Mutating an antibody Fv against a COG4315 family predicted lipoprotein from Cytophagales

Target sequence: MGKTLYGFKNDKFNKNNYTNQNAAHDAVWPIYETDQIVVPSTLDKNNFGSITLFGKKQLTYKGWPLYYFDQDGNTRGANKGISFPRAGVWPVVNKDIAAAPQ

Starting Fv, heavy and light chains: VH: EVKLVESGGGLVKPGGSLKLSCAASGFSVDNYPMSWVRQTADKRLEWVASILFANLEYYSGSVKGRFTISRDIARNILYLQMSSLRSEDTAMYYCARQTLRGPWFDYWGQGTLVTVSA VL: DVVVTQTPLSLPVSLGDQASISCRSSQSVLASNGYNYFEWYLQKPGQSPKLLIYKISNRASGVPDRFSGSGSGTDFTLKISRVEAEDLGVYYCFQQGSDTDTFGGGTKLEIK

Co-folded model of the target and the binder:
């Protein structure tokens, strides 16, 4: 439907363990900021939250901080991030994802 | 300028342990994925281990459970702790810097020789 | 896991000849991830490996344009249009896998 959203396997419930303010690093997996007009329609509205980091608000789903992958671009349904840099590092967030670990 | 200098190689008996170091300069080891790659006497190159962002660690099957990659960000050093060494681990060990958007291995050190012999 | 088969093992040439080195991968798992991690390295005698080509066809800084990389899917080629003495050494291809990184077995480029 829209752009694919990812979690990071090493994140915790409402805790971003990826973003570090290095521009080249952060640009590979940009955060999904909550100030966007469009909320993902394929996810359950009751499971959203947010976290604040570095002066920005990042949307979460079931406690997973949400990210894009830069090489997906604006292509609908692209999911190139499922294997980069290794498989399983960046799972796709779908409606039925298990909650992020505490 | 980017520079990688390995040390800590030497002669060790089978079953022994050794800790390799890779001193980095010109960049922070926290900002780049890093790897160990080894070259055996027949000139084959073998990936050994990688440490990614958030200290995610990955190992080749041949070393998993025996080797540990780590880094000391304050000292800017990458480590490879080797244990339960075997003759097959005899090689020149290189550290290499990775990128996420450019080359996979963009800089290599000069290597440190590990010899495992009875 | 990914297996990368590199041919030939040894490639004797005369200076000025074109040289061609091939690698075949058992799977193309990472070629579609948007970063296309298939690379070529040259190791000159007594030196560590140095990057020549990254992302299939991009020359690293300082690499002469007589070097070119190409390929897709499972088949990849390095070409040297006019071999010079400084090009001698062992060439390795490399593919990032989903769990492991894999080098080809090497091709020794040497003068006849």
């Amino acid at each position: 439907m829209g752009k694919t959203l990812y979690g990071f396997k090493n994140d915790k419930f409402n805790k971003n363990n990826y973003t570090n303010q290095n521009a080249a690093h952060d640009a590979v997996w940009p955060i999904y900021e909550t100030d966007q007009i469009v909320v993902p329609s394929t996810l359950d509205k009751n499971n959203f939250g947010s976290i604040t980091l570095f002066g920005k608000k990042q949307l979460t789903y079931k406690g997973w901080p949400l990210y894009y992958f830069d090489q997906d671009g604006n292509t609908r349904g692209a999911n190139k991030g499922i294997s980069f840099p290794r498989a399983g590092v960046w799972p796709v967030v779908n409606k039925d994802i298990a909650a992020a670990p505490q | 300028e980017v520079k990688l200098v390995e040390s800590g190689g030497g002669l060790v008996k089978p079953g022994g342990s050794l800790k390799l170091s890779c001193a980095a300069s010109g960049f922070s080891v926290d900002n780049y994925p890093m790897s160990w790659v080894r070259q055996t006497a027949d000139k084959r190159l073998e990936w050994v281990a990688s440490i990614l962002f958030a200290n995610l660690e990955y190992y080749s099957g041949s070393v998993k459970g025996r080797f540990t990659i780590s880094r000391d960000i304050a000292r800017n050093i990458l480590y490879l702790q080797m244990s339960s060494l075997r003759s097959e681990d005899t090689a020149m060990y290189y550290c290499a810097r990775q990128t996420l958007r450019g080359p996979w291995f963009d800089y290599w050190g000069q290597g440190t020789l590990v010899t495992v012999s009875a | 896991d990914v297996v990368v088969t590199q041919t030939p093992l040894s490639l004797p040439v005369s200076l000025g000849d074109q040289a061609s080195i091939s690698c075949r991968s058992s799977q193309s798992v990472l070629a579609s991830n948007g970063y296309n991690y298939f690379e070529w390295y040259l190791q000159k005698p007594g030196q560590s490996p140095k990057l020549l080509i990254y992302k299939i066809s991009n020359r690293a800084s300082g690499v002469p344009d007589r070097f070119s990389g190409s390929g897709s899917g499972t088949d990849f080629t390095l070409k040297i249009s006019r071999v010079e003495a400084e090009d001698l050494g062992v060439y390795y291809c490399f593919q990032q896998g989903s769990d492991t990184d894999t080098f080809g077995g090497g091709t020794k480029l040497e003068i006849k």

The target site combined helical residues, including Ala24, His25, Val28, Asp70 and Gln71, with loops bearing Phe8, Tyr18 and the Phe84–Pro85–Arg86 stretch. Numbering is sequential along each chain, with no antibody scheme applied. All structures and outcomes here were computed, and no affinity was measured. Each step mutated the reference, meaning the best design so far, initially the starting Fv.

Step 1 made heavy F53M/L100F and light Y37A. The predicted hold on the target was far looser than the reference's, and no reliable pose emerged. Heavy Phe53 had nestled among target Phe8, Tyr18, His25, Pro85, Val89 and Trp90, while heavy Leu100 and light Tyr37 both met target Phe84. Removing aromatic rings while crowding heavy position 100 may have spoiled this packing.

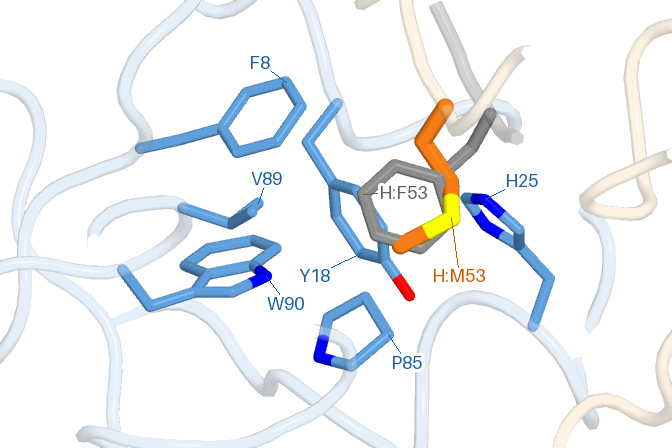
Heavy F53M near target Phe8, Tyr18, His25 and Trp90, with the old side chain gray, the new one orange and target residues blue. In every panel, a dashed line is a polar contact in that particular model; the text counts only contacts that most of the models share.

Step 2 made heavy L100I alone. This binder was expected to underperform the reference badly, and it could not be placed with confidence. The leucine had lain against target Val28 and Phe84. Isoleucine branches closer to the backbone, which perhaps fitted poorly in this version of the interface.

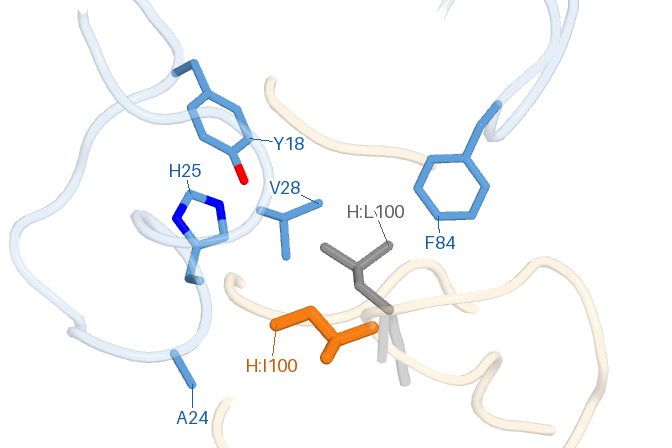
Heavy L100I near target Ala24, Val28 and Phe84.

Step 3 added heavy A54Y, which was predicted to weaken binding. The tyrosine kept alanine's contact with target Phe8 and hydrogen-bonded to target Asn17, but the backbone bond to target Asn10 disappeared. Heavy Leu100 also left target Val28. Despite new contacts elsewhere, the larger ring seemed to unsettle the fit.

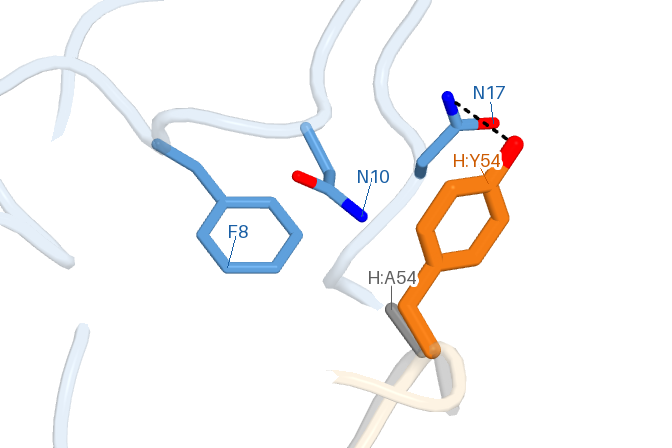
Heavy A54Y with target Phe8, Asn10 and Asn17.

Step 4 combined heavy L52Y with light Y35L. The variant likely ranked above the reference as a binder, and replaced it. Heavy Tyr52 retained leucine's contact with target Pro85 and added packing and a hydrogen bond to target Arg86, a good partner for a polar aromatic ring. Light position 35 traded target Gln71 for Lys80. Either mutation could have supplied the gain.

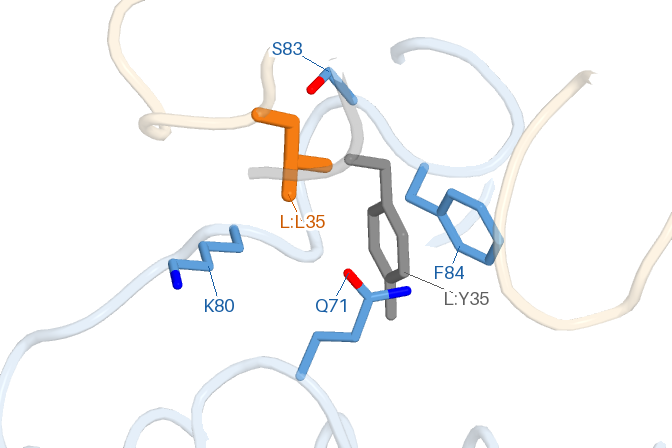
Light Y35L with target Gln71, Lys80 and Phe84, the two binders superposed.

Step 5 made heavy L100I and light Q96K/S98K. On this prediction binding became stronger, and the variant became the reference. Heavy Ile100 kept target Val28, exchanged Ala24 for Phe84 and formed a backbone hydrogen bond to Gln71. Light positions 96 and 98 had only grazed the target. Now light Lys96 bonded to the backbone of target Ser83 and Pro85, despite the like charge of nearby Arg86, and light Lys98 met target Ala87 through packing and a backbone bond. Given step 2, the effect of isoleucine apparently depended on the accompanying mutations.

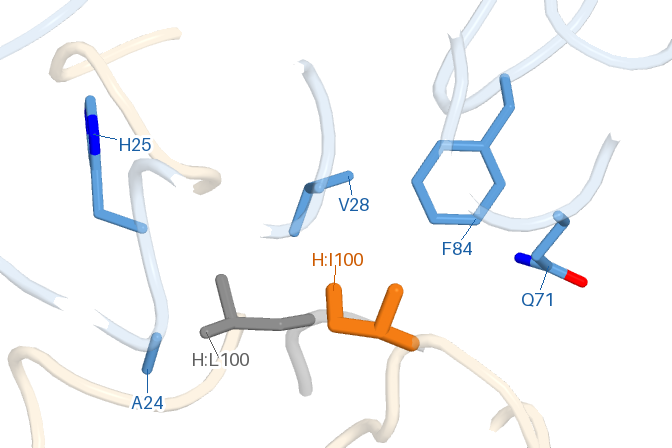
Heavy L100I with target Ala24, Val28, Gln71 and Phe84.

Step 6 paired heavy A54L with light N33P. The modelled grip was much looser than the reference's. Heavy Leu54 touched target Phe8 and Tyr18 just as alanine had, and light position 33 stayed marginal. Heavy Phe53 lost target Ala24, and heavy Arg101 lost target Gln71. Extra bulk or a stiffened loop may have been responsible, though the local contacts explained little.

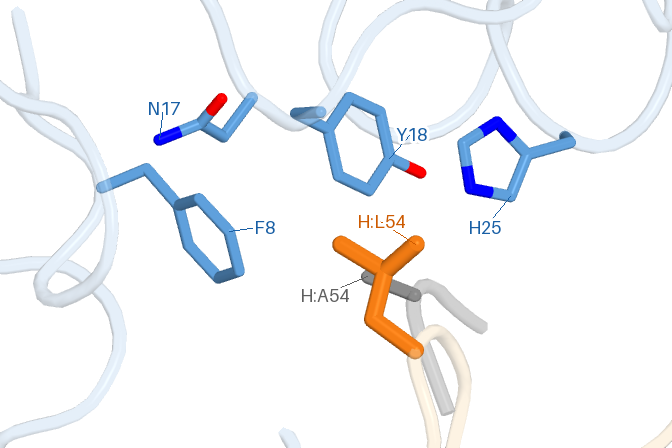
Heavy A54L with target Phe8, Tyr18 and His25.

Step 7 made heavy N31D. The binder was expected to track the reference closely, and the mutation was not kept. Aspartate, similar in shape to asparagine, preserved the hydrogen bond to target Asn22 and the contact with Ala24, so the charge seemed tolerated.

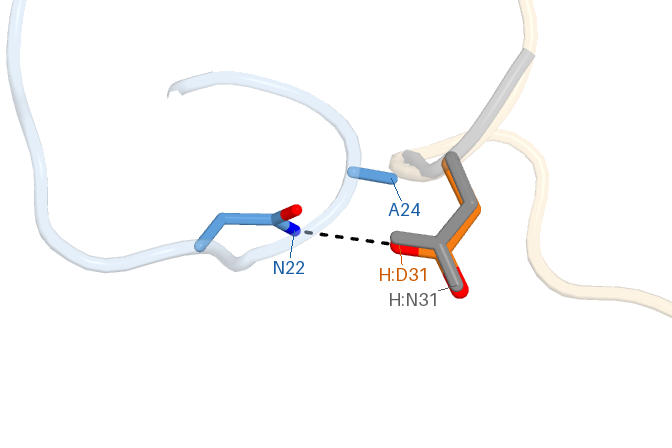
Heavy N31D with target Asn22 and Ala24.

Step 8 added light A31D/Y37F, which left predicted binding about the same and the reference in place. Light position 31 had no lasting target contact with either side chain. Light Phe37 lost tyrosine's hydrogen bond to target Gln71 and its packing on Phe84, suggesting that neither was essential here.

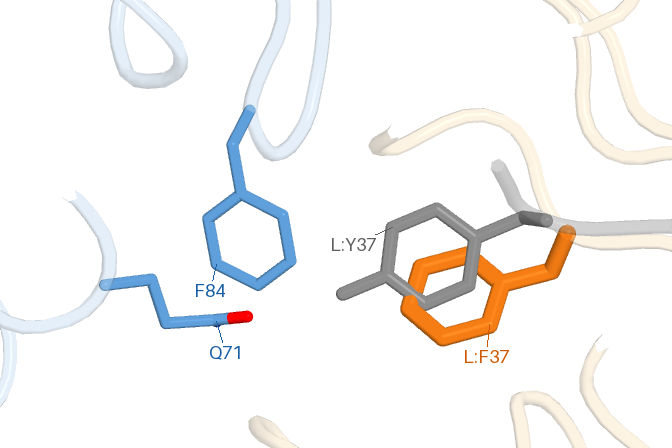
Light Y37F near target Gln71 and Phe84.

Step 9 combined heavy A54E with light T100E. The variant likely ranked far below the reference. Heavy Glu54 kept target Phe8 and Tyr18 and bonded to His25, but heavy Asp30 lost its bond to target Asn22, and heavy Asn31 and Phe53 left target Ala24. Light Glu100, like threonine, only brushed target Arg86. The result fitted a preference for a small residue at heavy 54, without isolating it.

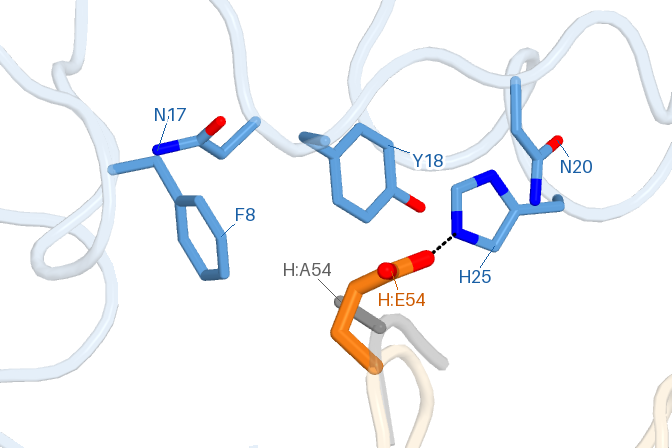
Heavy A54E with target Phe8, Tyr18 and His25.

Step 10 made heavy Y52I and light L35N/K98S. Computed binding was far weaker, and the pose shifted. Heavy Ile52 met target Val89 instead of Pro85. Light Asn35 gave up leucine's packing on target Gln71, Lys80 and Phe84, and light Ser98 lost the backbone bond to target Ala87. Weakening these supports together probably let the binder slide.

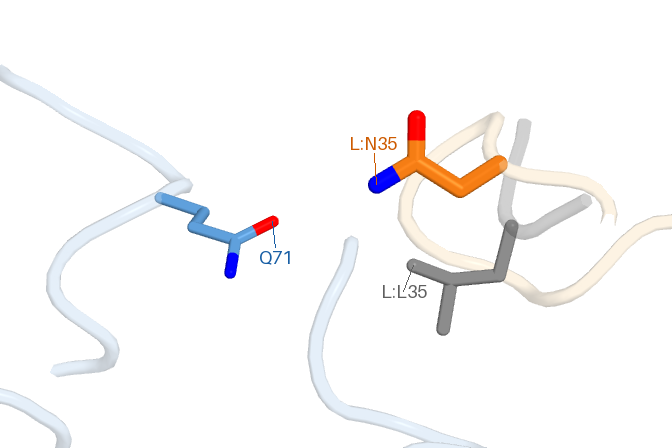
Light L35N near target Gln71, the two binders superposed.

Step 11 made heavy F53W/Y58L and light D101E. The predicted hold was looser than the reference's. Heavy Trp53 reached target Phe8, Trp29, Phe84, Pro85 and Trp90 but left Ala24 and Val28. Heavy Leu58 still touched target Arg86, and light Glu101 kept the salt bridge to it. Heavy Asp30 and Asn31 lost their bonds to target Asn22, so the broader packing may have come at the expense of that edge of the site.

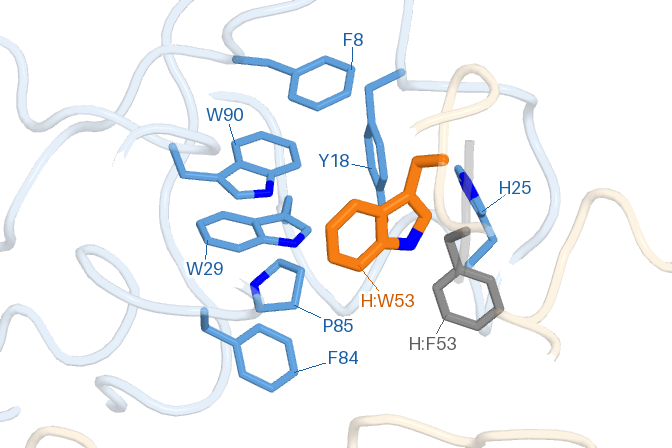
Heavy F53W with target Phe8, Tyr18, His25, Trp29 and Trp90.

Step 12 made light Y37F alone. It was expected to perform much like the reference and was not carried forward. The ring stayed against target Phe84 this time, while the bond to Gln71 vanished. As in step 8, the hydroxyl appeared dispensable.

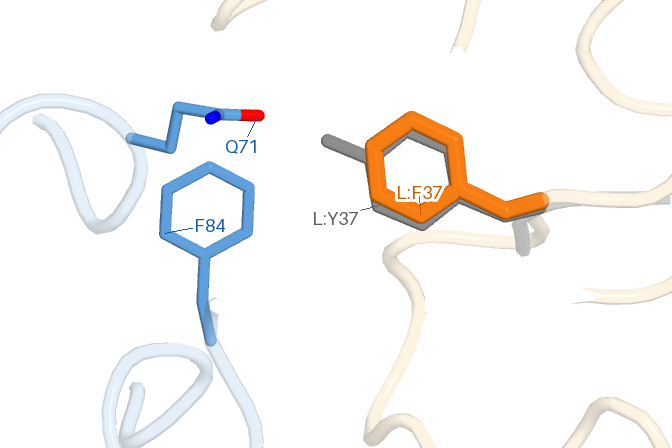
Light Y37F with target Gln71 and Phe84.

Step 13 added heavy Y52I/I100R and light L35Y. Predicted binding became far weaker, with no dependable pose. The original side chains had covered target Pro85, Val28, Phe84, Gln71 and Lys80. Arginine beside greasy Val28 and Phe84 was a plausible liability, but so was Y52I, shared with step 10.

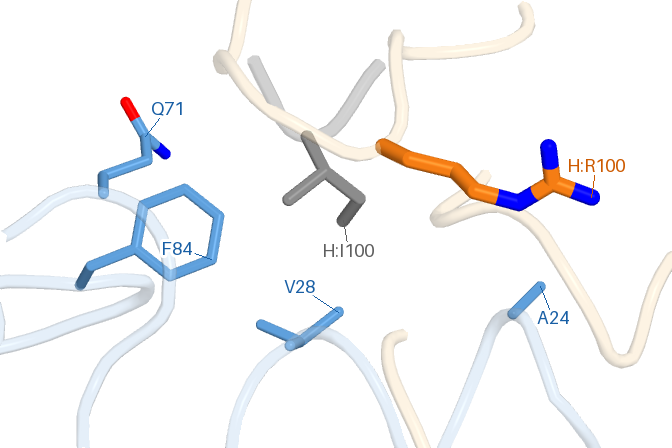
Heavy I100R superposed near target Ala24, Val28, Gln71 and Phe84.

Step 14 paired heavy Y58R with light D101N. The variant likely ranked far below the reference, and its placement was uncertain. Heavy Tyr58 had rested against target Arg86, and light Asp101 had formed a salt bridge with it. Adding a positive charge while removing the negative one probably made this region hostile to the target arginine.

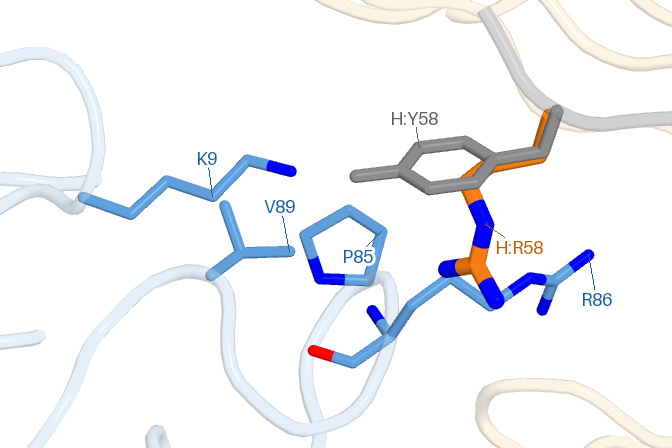
Heavy Y58R superposed near target Lys9, Pro85, Arg86 and Val89.

Step 15 made heavy P103L. On this prediction binding became stronger, and the mutation was kept. Proline had made no lasting target contact, whereas leucine lay against target Phe84 and Pro85. Heavy Ile100 lost its contacts, while heavy Arg101 and light Gly97 gained backbone bonds to target Gln71 and Arg86, respectively. Leucine probably covered the hydrophobic patch better, and removing proline may have let the loop resettle.

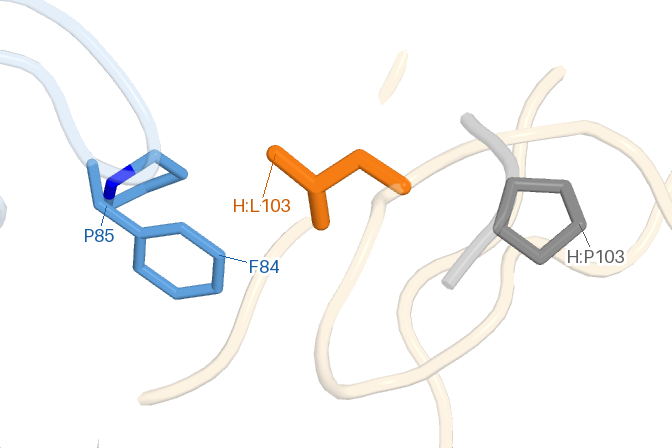
Heavy P103L with target Phe84 and Pro85, the two binders superposed.

The best design carried heavy L52Y/L100I/P103L and light Y35L/Q96K/S98K. It was predicted to bind far better than the start, with a confidently modelled interface.

Final Fv: VH: EVKLVESGGGLVKPGGSLKLSCAASGFSVDNYPMSWVRQTADKRLEWVASIYFANLEYYSGSVKGRFTISRDIARNILYLQMSSLRSEDTAMYYCARQTIRGLWFDYWGQGTLVTVSA VL: DVVVTQTPLSLPVSLGDQASISCRSSQSVLASNGLNYFEWYLQKPGQSPKLLIYKISNRASGVPDRFSGSGSGTDFTLKISRVEAEDLGVYYCFQKGKDTDTFGGGTKLEIK

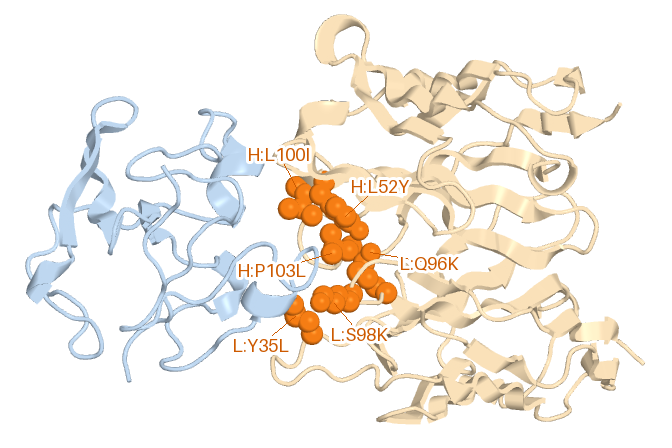
The final complex, with the target pale blue, the binder pale orange and side chains differing from the start as orange spheres.

Overall, the predictions favored hydrophobic cover for target Phe84 and Pro85, most clearly from leucine at heavy 103, with light Leu35 alongside. Around target Arg86 they favored tyrosines at heavy 52 and 58 and an acid at light 101. Heavy Phe53 against target Ala24, His25 and Val28, a small alanine at heavy 54, and hydrogen-bonding residues at heavy 30 and 31 facing target Asn22 held the other side. Heavy Arg101 paired with target Asp70 and Gln71. The light lysines at 96 and 98 were favored only as part of a combination, and the hydroxyl of light Tyr37 was optional. The predictions argued against enlarging heavy 54 and against combinations that replaced heavy Phe53, put isoleucine at heavy 52 or arginine at heavy 100, or swapped the acid beside target Arg86 for a nearby positive charge.